A binder for this BrnT family toxin from Pseudomonadota faces a problem of mixed chemistry. The site combines nonpolar side chains on β-strands with aromatic and charged groups on the neighbouring helices and loops, so a partner has to cover the greasy surface without stranding polar groups away from water. The starting design is an 80-residue minibinder with four helices. All structures and outcomes described here come from computational prediction, and none has been measured.

Target sequence: MINFDWDHGNSAKCEKHGLTRVQIEAMFRAGLHVAPDPEHSSIAEQRFVAIGMTPEGRPAFIAFCWRDGKIRPISARYMHAREVVRYAETFPEIRSRPDH

Starting binder: MRERERRRALGRQFMQAVTRIFYPDYSEEEVEAAWAALEALKRDHPEEYQEALDRWRRFKTGKDGDLEAALKASLAYWNQ

Co-folded model of the target and the binder:
């Protein structure tokens, strides 16, 4: 079971770039590639970055931490169209069909 | 011994570049530098690049996957 830690602060930051809480939660349930983010972590809070797909099929990035057994999303944004091409060239195994 | 340390350093460079690319509030300068570093790894160290890419793909959460388990495995890998 995946549990999320939302409050007013992180909700506003995550939705600032156009993703909703529902979309972010759906991405975690559908599956994400995850990695630790030591540059933005502290002793008190381990942060991670993730990439996945919204239910609408749009790739997006999420920064989050794991706190008290819950996921706390910190920030999120869509991948821009020109990033999609560069991403697909770098990671061909998860490539969408950018030209069709 | 020296080869093993070099391979670990290249794996760390890969992960640093990937995590910087994925950070939602990145600066354009940092993202471009991260892409350039990743492309250089692919060009100059293709075997180590492919190994790091394959390991990164293992840390995908799935429909059946326990997210906590995936996060713990990713942290354990990064600390090696």
């Amino acid at each position: 079971m995946i549990n999320f830690d939302w409050d007013h602060g992180n909700s506003a930051k995550c939705e600032k770039h156009g993703l909703t809480r529902v979309q972010i939660e759906a991405m975690f349930r559908a599956g994400l590639h995850v990695a630790p983010d030591p540059e933005h972590s502290s002793i008190a809070e381990q942060r991670f970055v993730a990439i996945g797909m919204t239910p609408e099929g749009r790739p997006a990035f999420i920064a989050f931490c794991w706190r008290d057994g819950k996921i706390r999303p910190i920030s999120a944004r869509y991948m821009h169209a020109r990033e999609v091409v560069r991403y697909a060239e770098t990671f061909p195994e998860i490539r969408s069909r950018p030209d069709h | 011994m020296r080869e093993r340390e070099r391979r670990r350093a290249l794996g760390r460079q890969f992960m640093q570049a990937v995590t910087r690319i994925f950070y939602p509030d990145y600066s354009e300068e940092e993202v471009e530098a991260a892409w350039a570093a990743l492309e250089a790894l692919k060009r100059d160290h293709p075997e180590e690049y492919q190994e790091a890419l394959d390991r990164w793909r293992r840390f995908k959460t799935g429909k059946d996957g326990d997210l906590e388990a995936a996060l713990k495995a990713s942290l354990a890998y990064w600390n090696q």

Each mutant carries swaps in the binder and is compared with the current lead, the best design up to that point.

## Mutant 1: L75P

Leu75, in binder helix 4, rests against target Pro36, Gln46 and Phe48. Swapping it for proline is predicted to weaken binding, so the starting design remains the current lead. Proline still reaches Gln46 and Phe48 but not Pro36, and binder Phe59 loses its backbone hydrogen bond with target Val34. Proline has no amide hydrogen to donate, so it probably disturbs the helix as well as covering less surface.

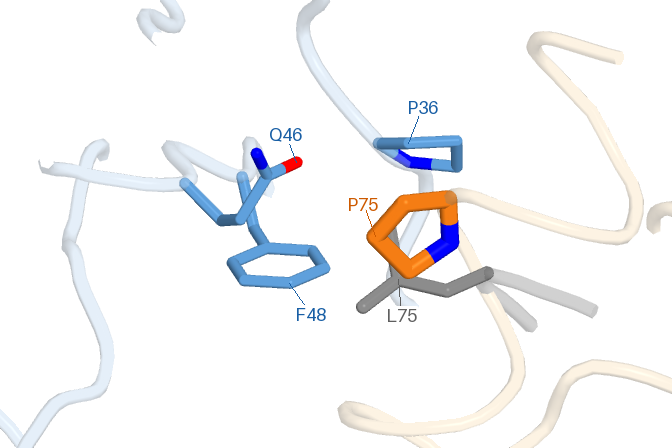
L75P beside target Pro36, Gln46 and Phe48, with the old side chain gray, the new one orange and target residues blue. Here and below, any dashes link polar atoms that lie close in one sampled model; the discussion ignores those that don't recur across predictions.

## Mutant 2: T19V and D25T

Binder Thr19, in helix 1, touches target Val49, while Asp25 in the following loop hydrogen-bonds to target Ser75. With both swapped, computed binding is essentially unchanged. Val19 adds contact with target Asp37, but Thr25 gives up the hydrogen bond and binder Pro24 loses part of its packing. The gains and losses may cancel, and neither swap is kept.

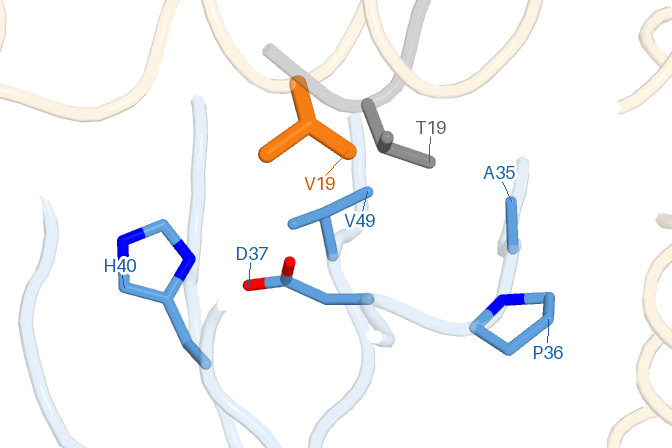
T19V with target Pro36, Asp37, His40 and Val49.

## Mutant 3: Q16N

This swap shortens Gln16 of binder helix 1, which only grazes target Glu39. Predicted binding stays about level, and the current lead stands. Asn16 brushes target Pro38 instead, suggesting that either amide is too peripheral to matter much.

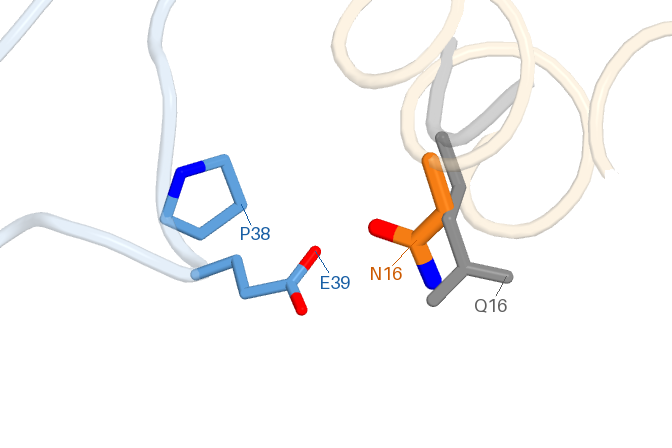
Q16N near target Pro38 and Glu39.

## Mutant 4: Y49N and W56T

Both swaps remove aromatic rings from binder helix 3. Tyr49 scarcely reaches target Thr90, whereas Trp56 lies against target His33, Ile51, Phe91 and Ile94. The pair is predicted to impair binding and is dropped. Thr56 retains only His33, now with a hydrogen bond, Asn49 finds no lasting partner, and the binder shifts on the target. Lost nonpolar packing at position 56 is a likely cause, though the swaps are not separated.

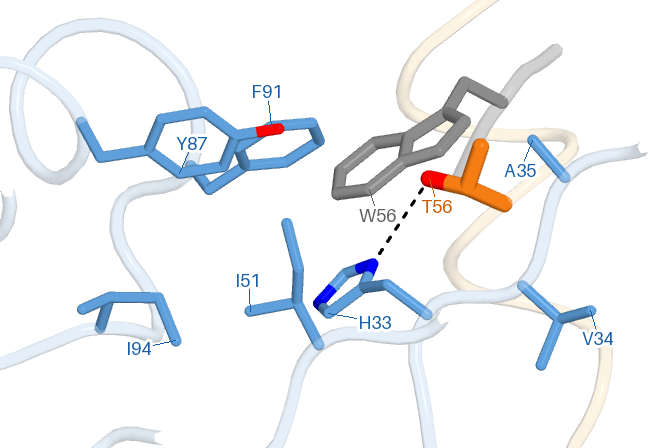
W56T among target His33, Ile51, Phe91 and Ile94.

## Mutant 5: T19S

Binder Thr19, which sits against target Val49, loses its methyl group. Computed binding goes up, and this mutant becomes the current lead. Ser19 only skims target Pro36, Asp37, Pro38 and Val49, but binder Phe22 gains contact with target Ala50, and binder Asp25 forms a salt bridge with target Lys16. A smaller residue here may help by letting its neighbours settle onto the surface.

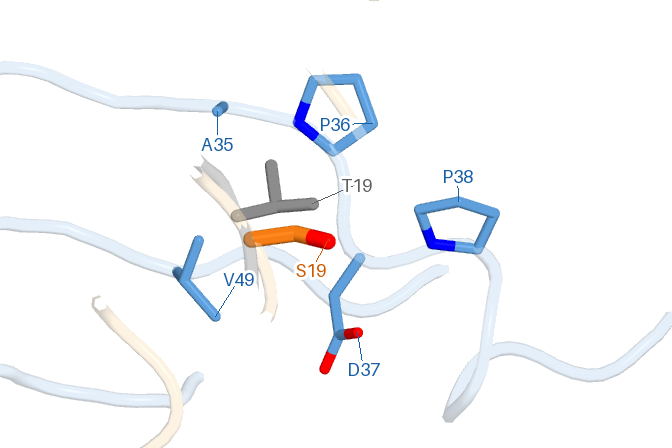
T19S alongside target Pro36, Asp37, Pro38 and Val49.

## Mutant 6: I21V and F22Y

At the end of binder helix 1, Ile21 lightly touches target Phe61 and Arg77, and Phe22 nestles among target Val49, Ala50, Ile51, Phe61 and Tyr87. Together the swaps are predicted to diminish binding, so neither is retained. Both positions keep their contacts and Tyr22 adds a hydrogen bond to Tyr87, while the salt bridge to target Lys16 disappears. The new bond may not repay the cost of drawing a hydroxyl out of water into nonpolar surroundings.

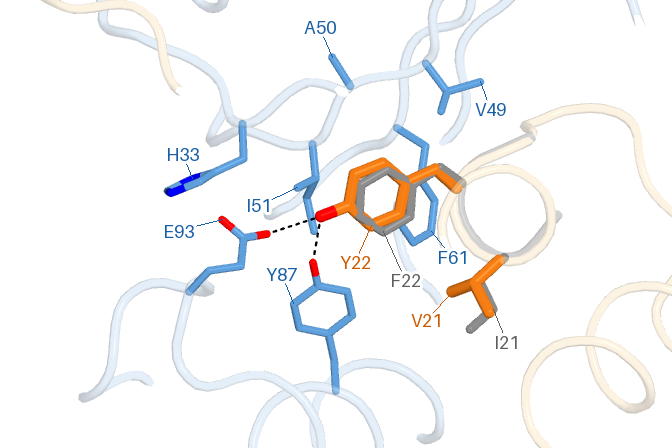
F22Y and I21V with target Val49, Ile51, Phe61 and Tyr87.

## Mutant 7: R57N

Arg57 of binder helix 3 lies along target Glu93 and forms a salt bridge with it. With asparagine in its place, computed binding goes down, and the arginine stays. Asn57 still touches Glu93 but cannot complement its charge, which probably explains the decline.

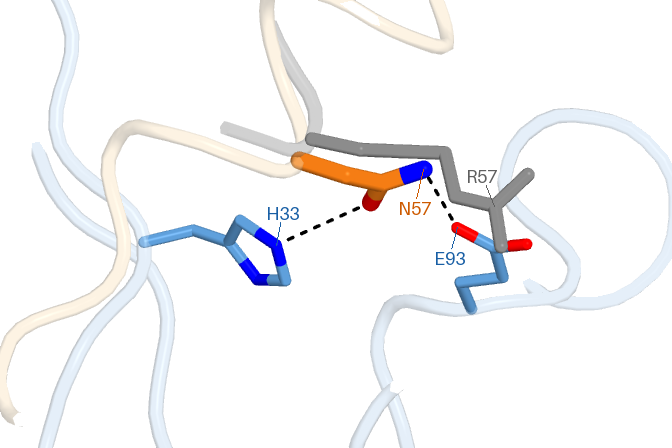
R57N next to target His33 and Glu93.

## Mutant 8: F22Y and K60R

Tyrosine again replaces binder Phe22 in the nonpolar patch around target Val49 and Ile51. This time the accompanying swap is at binder Lys60, a loop residue touching target His33. The mutant is predicted to weaken binding and is set aside. Arg60 preserves the His33 contact, Tyr22 again bonds to target Tyr87, and the bridge to target Lys16 is again lost. The recurrence points toward the shared tyrosine, although it is not tested alone.

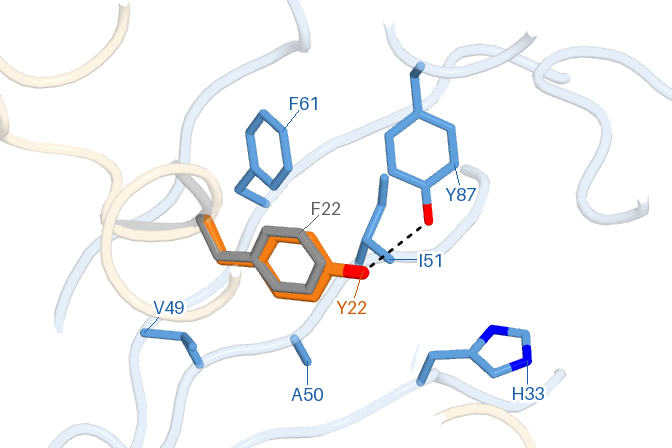
F22Y amid target Val49, Ala50, Ile51, Phe61 and Tyr87.

## Mutant 9: Y23S and W56L

Binder Tyr23, in the loop after helix 1, contacts target His40 and Ala63, while binder Trp56 covers target His33, Phe91 and Ile94. Shrinking both is predicted to boost binding, and the swaps join T19S in the current lead.

Ser23 now meets target Val49, and Leu56 holds on to Phe91. Nearby, binder Phe22 trades target Phe61 and Tyr87 for His33, and binder Ile21 gains packing and a backbone hydrogen bond with Tyr87. Removing bulk plausibly lets the end of helix 1 reseat. Unlike threonine in mutant 4, leucine preserves nonpolar contact with Phe91, but the credit here belongs to the pair.

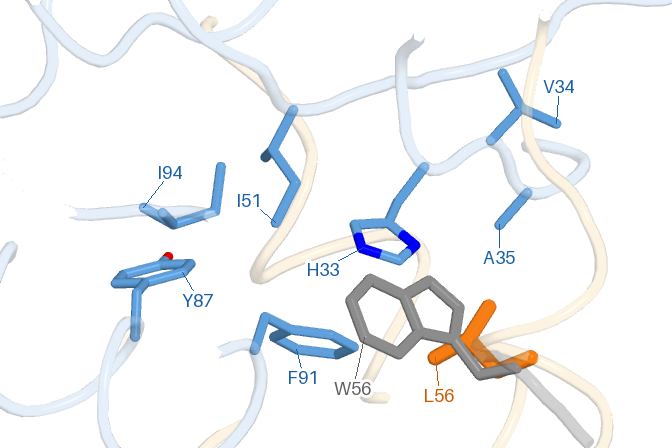
W56L with target His33, Tyr87, Phe91 and Ile94.

## Mutant 10: S23L and W35E

Binder Ser23 adjoins target Val49, and Trp35 in binder helix 2 leans on target Arg86 and Tyr87. Computed binding goes down sharply with these swaps, leaving the current lead in place. Leu23 still touches Val49 and Glu35 makes a salt bridge with Arg86, but neither Glu35 nor binder Ile21 holds Tyr87. An ion pair may be a poor substitute for the broad indole ring, and renewed bulk at position 23 could also contribute.

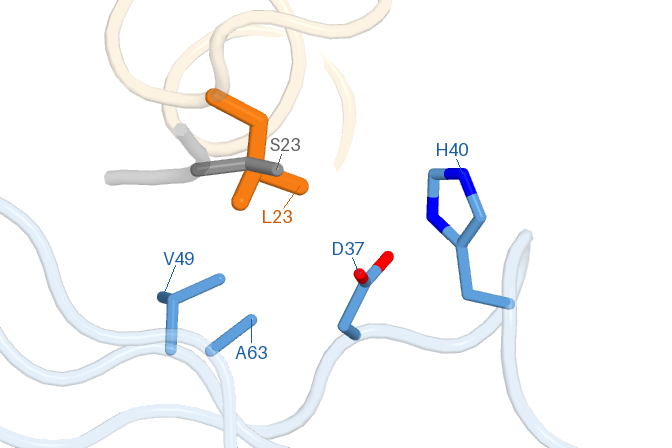
S23L near target Asp37, His40, Val49 and Ala63.

## Mutant 11: R58K and A70V

Neither Arg58 in binder helix 3 nor Ala70 in helix 4 makes persistent contact with the target. Swapping both is predicted to strengthen binding, and they are carried into the current lead. Lys58 remains without a steady partner, Val70 just reaches target Val34, and binder Leu67 loses contact with target Ile2. These contacts do not explain the gain.

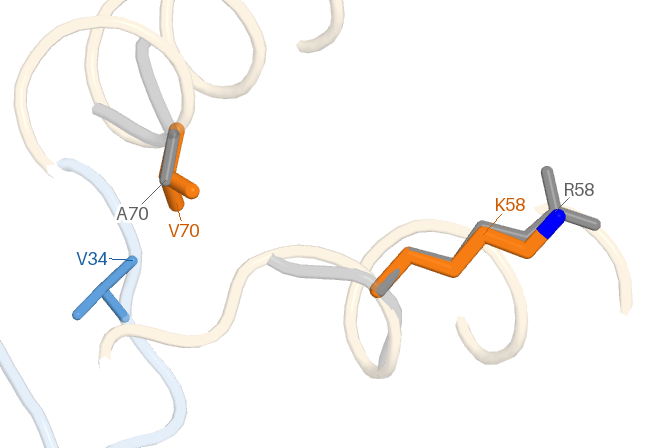
A70V and R58K, shown with target Val34.

## Mutant 12: I21F and P24E

Binder Ile21 engages target Tyr87, while the binder's loop residue Pro24 fits against target Phe61, Ile62, Ala63, Ser75, Ala76 and Arg77. This combination is predicted to impair binding severely and is discarded. The binder changes its placement, with Phe21 turning to Phe61 and Arg77 and Glu24 leaving the strands to pair with target Lys13. A flexible, charged side chain probably suits that strand surface less than a compact ring does, though the larger residue at 21 may share responsibility.

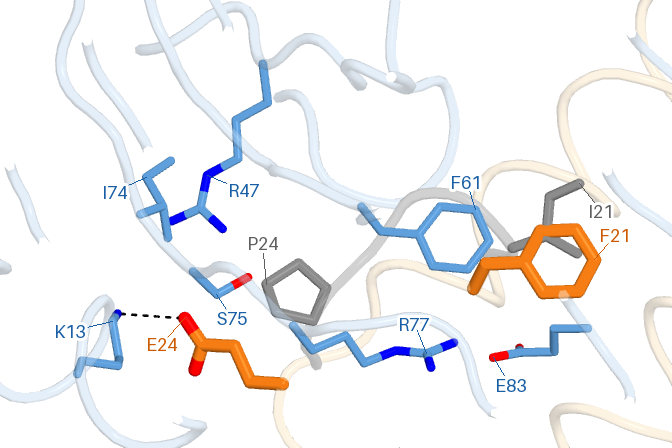
P24E and I21F with target Lys13, Phe61, Ser75 and Arg77, the old binder superimposed on the new pose.

## Mutant 13: R20Y and S74Q

Arg20 in binder helix 1 forms a salt bridge with target Glu39, and Ser74 in helix 4 skirts target Val34, Ala35 and Pro36. The swaps are predicted to diminish binding and are not adopted. Gln74 hydrogen-bonds to the Val34 backbone and presses on Pro36, but Tyr20 hardly meets Glu39. Losing the charge pair may outweigh what glutamine adds.

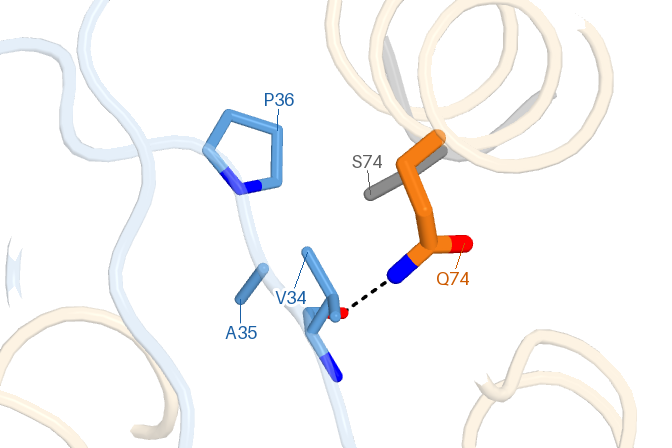
S74Q beside target Val34, Ala35 and Pro36.

## Mutant 14: S19L and L71I

Binder Ser19 makes glancing contact with target Val49 and the loop around Asp37. Leu71, in binder helix 4, sits among target Val34, Phe48, Phe64 and Trp66. Computed binding goes down steeply, and the current lead is unchanged. Leu19 presses on target Asp37, Glu39 and Val49, while Ile71 loses Val34 and Phe64. Both swaps could be costly: one puts nonpolar bulk beside acidic groups, and the other moves a branch toward the backbone, changing the fit.

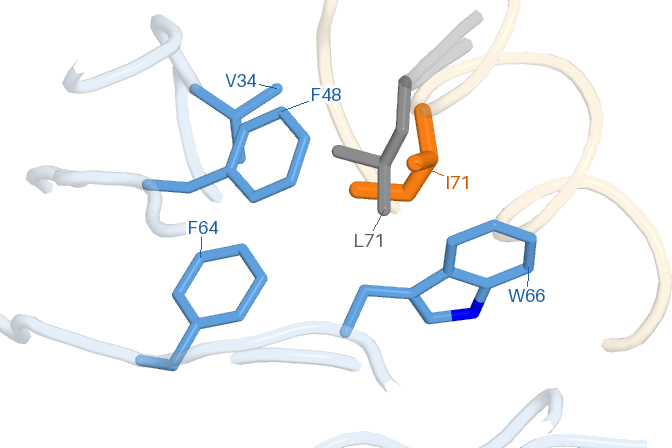
L71I among target Val34, Phe48, Phe64 and Trp66.

## Mutant 15: R20M and F22A

Binder Arg20 pairs with target Glu39, and Phe22 now contacts target His33, Val34, Ala35, Val49, Ala50, Ile51 and Phe91. Replacing both is predicted to weaken binding greatly, so the mutant is rejected. Met20 has no stable target contact, and Ala22 reaches only target Val49 and Phe61. The likely cost is an underfilled hydrophobic pocket combined with a missing salt bridge.

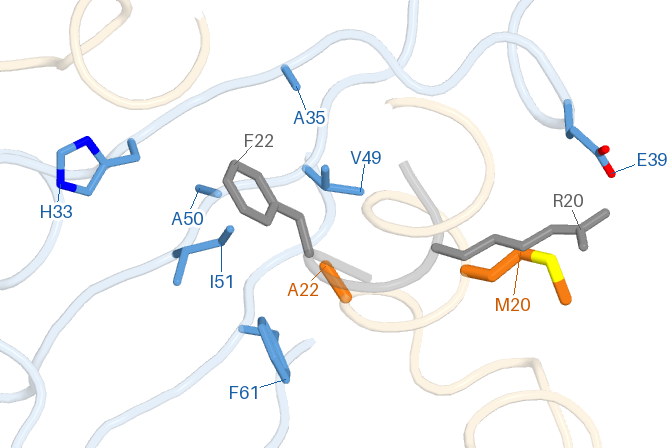
F22A and R20M with target His33, Glu39, Val49 and Ile51.

## Mutant 16: F22L and P24V

Aliphatic side chains replace binder Phe22, in its pocket by target Val49 and Ile51, and binder Pro24, on the adjacent target strands. Computed binding goes down, and neither swap is kept. Leu22 retains target Val49, Ile51 and Phe91 but exchanges the His33 strand and Ala50 for Phe61 and Tyr87. Val24 keeps the proline's partners except target Ala63. Hydrophobicity seems to preserve much of the packing, with shape deciding the rest.

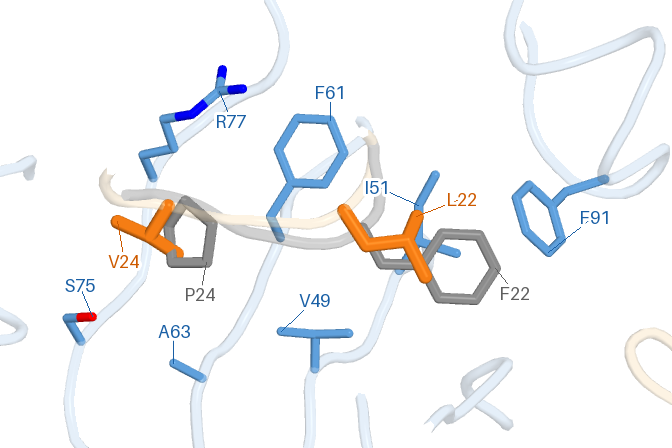
F22L and P24V against target Val49, Ile51, Phe61, Ala63 and Ser75.

## Mutant 17: E28Q and F59Y

Glu28 in binder helix 2 makes a salt bridge with target Arg82, and the binder's loop residue Phe59 bonds backbone to backbone with target Val34. The mutant is predicted to impair binding and does not replace the current lead. Tyr59 keeps the backbone bond, whereas Gln28 merely brushes Arg82. The lost charge is the simplest explanation, although an effect of the added hydroxyl cannot be excluded.

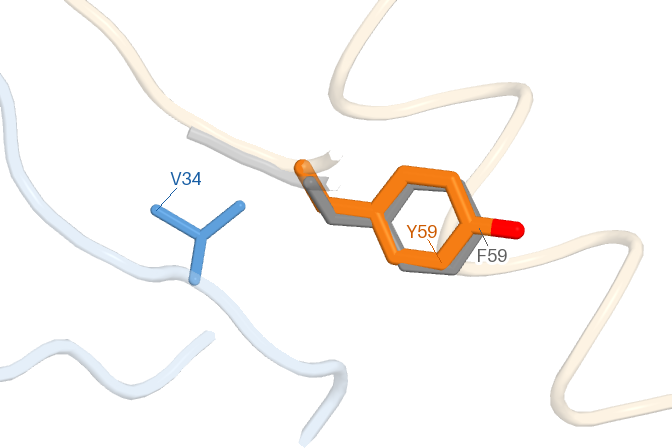
F59Y next to target Val34.

## Mutant 18: I21N and F22V

Binder Ile21 lies against target Tyr87, and Phe22 fills the pocket between target His33, Val49, Ile51 and Phe91. These swaps are predicted to diminish binding substantially and are dropped. Asn21 makes a backbone hydrogen bond with target Arg77 instead of Tyr87, and Val22 touches only target Phe61. As with alanine, a short side chain at 22 appears unable to hold the end of the helix in place, though the polar swap at 21 may add to the loss.

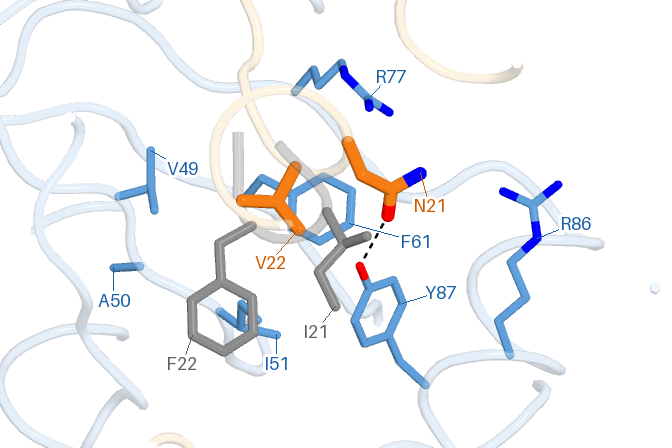
F22V and I21N with target Val49, Ile51, Phe61, Arg77 and Tyr87.

## What the target asks of a binder

The best design overall is mutant 11, which carries T19S, Y23S, W56L, R58K and A70V. Together these swaps are predicted to improve binding greatly over the start, and the interface is modelled with confidence.

Final binder: MRERERRRALGRQFMQAVSRIFSPDYSEEEVEAAWAALEALKRDHPEEYQEALDRLRKFKTGKDGDLEAVLKASLAYWNQ

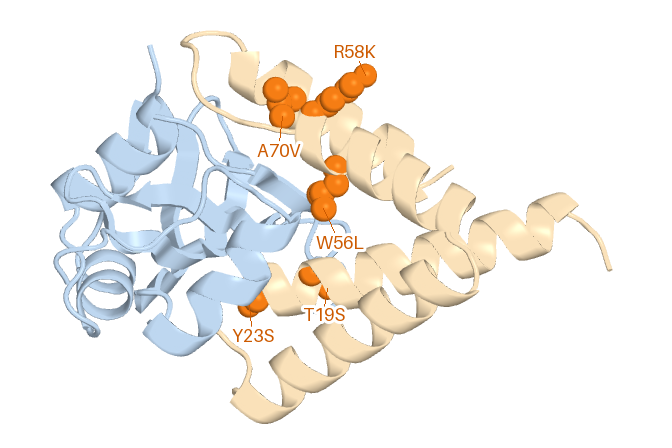
The final complex, with the target pale blue, the binder pale orange and side chains that differ from the start as orange spheres.

The predictions favor a closely fitted nonpolar centre. Binder Phe22 fills the pocket around target Val49 and Ile51, and binder Pro24 lies on the target strands bearing Phe61 and Ser75. Binder Ile21 and Trp35 cover target Tyr87, and binder Leu56 meets target Phe91. Along helix 4, binder Leu71 and Leu75 cover the patch around target Phe48. Larger is not always preferred: the predictions favor serine at binder position 19, and serine at 23 together with leucine at 56. Lys58 and Val70 are also favored as a pair, for no evident interface reason.

Around this centre, the modelled binder matches charges, setting its Arg20 against target Glu39, its Glu28 against target Arg82, and its Glu32 and Glu39 against target Arg86. Arginine is favored over asparagine at binder position 57, although in the final design binder Lys60 supplies the bridge to target Glu93. The binder loop from Phe59 to Gly62 adds backbone hydrogen bonds to target Val34, Leu32 and Phe28.

The predictions argue against proline at binder position 75. With less certainty, because the swaps came in pairs, they also disfavor a hydroxyl or a smaller side chain at 22, leucine at 19 or 23, glutamate at 24 or 35, threonine at 56, isoleucine at 71, and removal of the charges at 20 and 28. Overall, they favor keeping nonpolar fit and existing charge pairs over trading either for a new polar contact.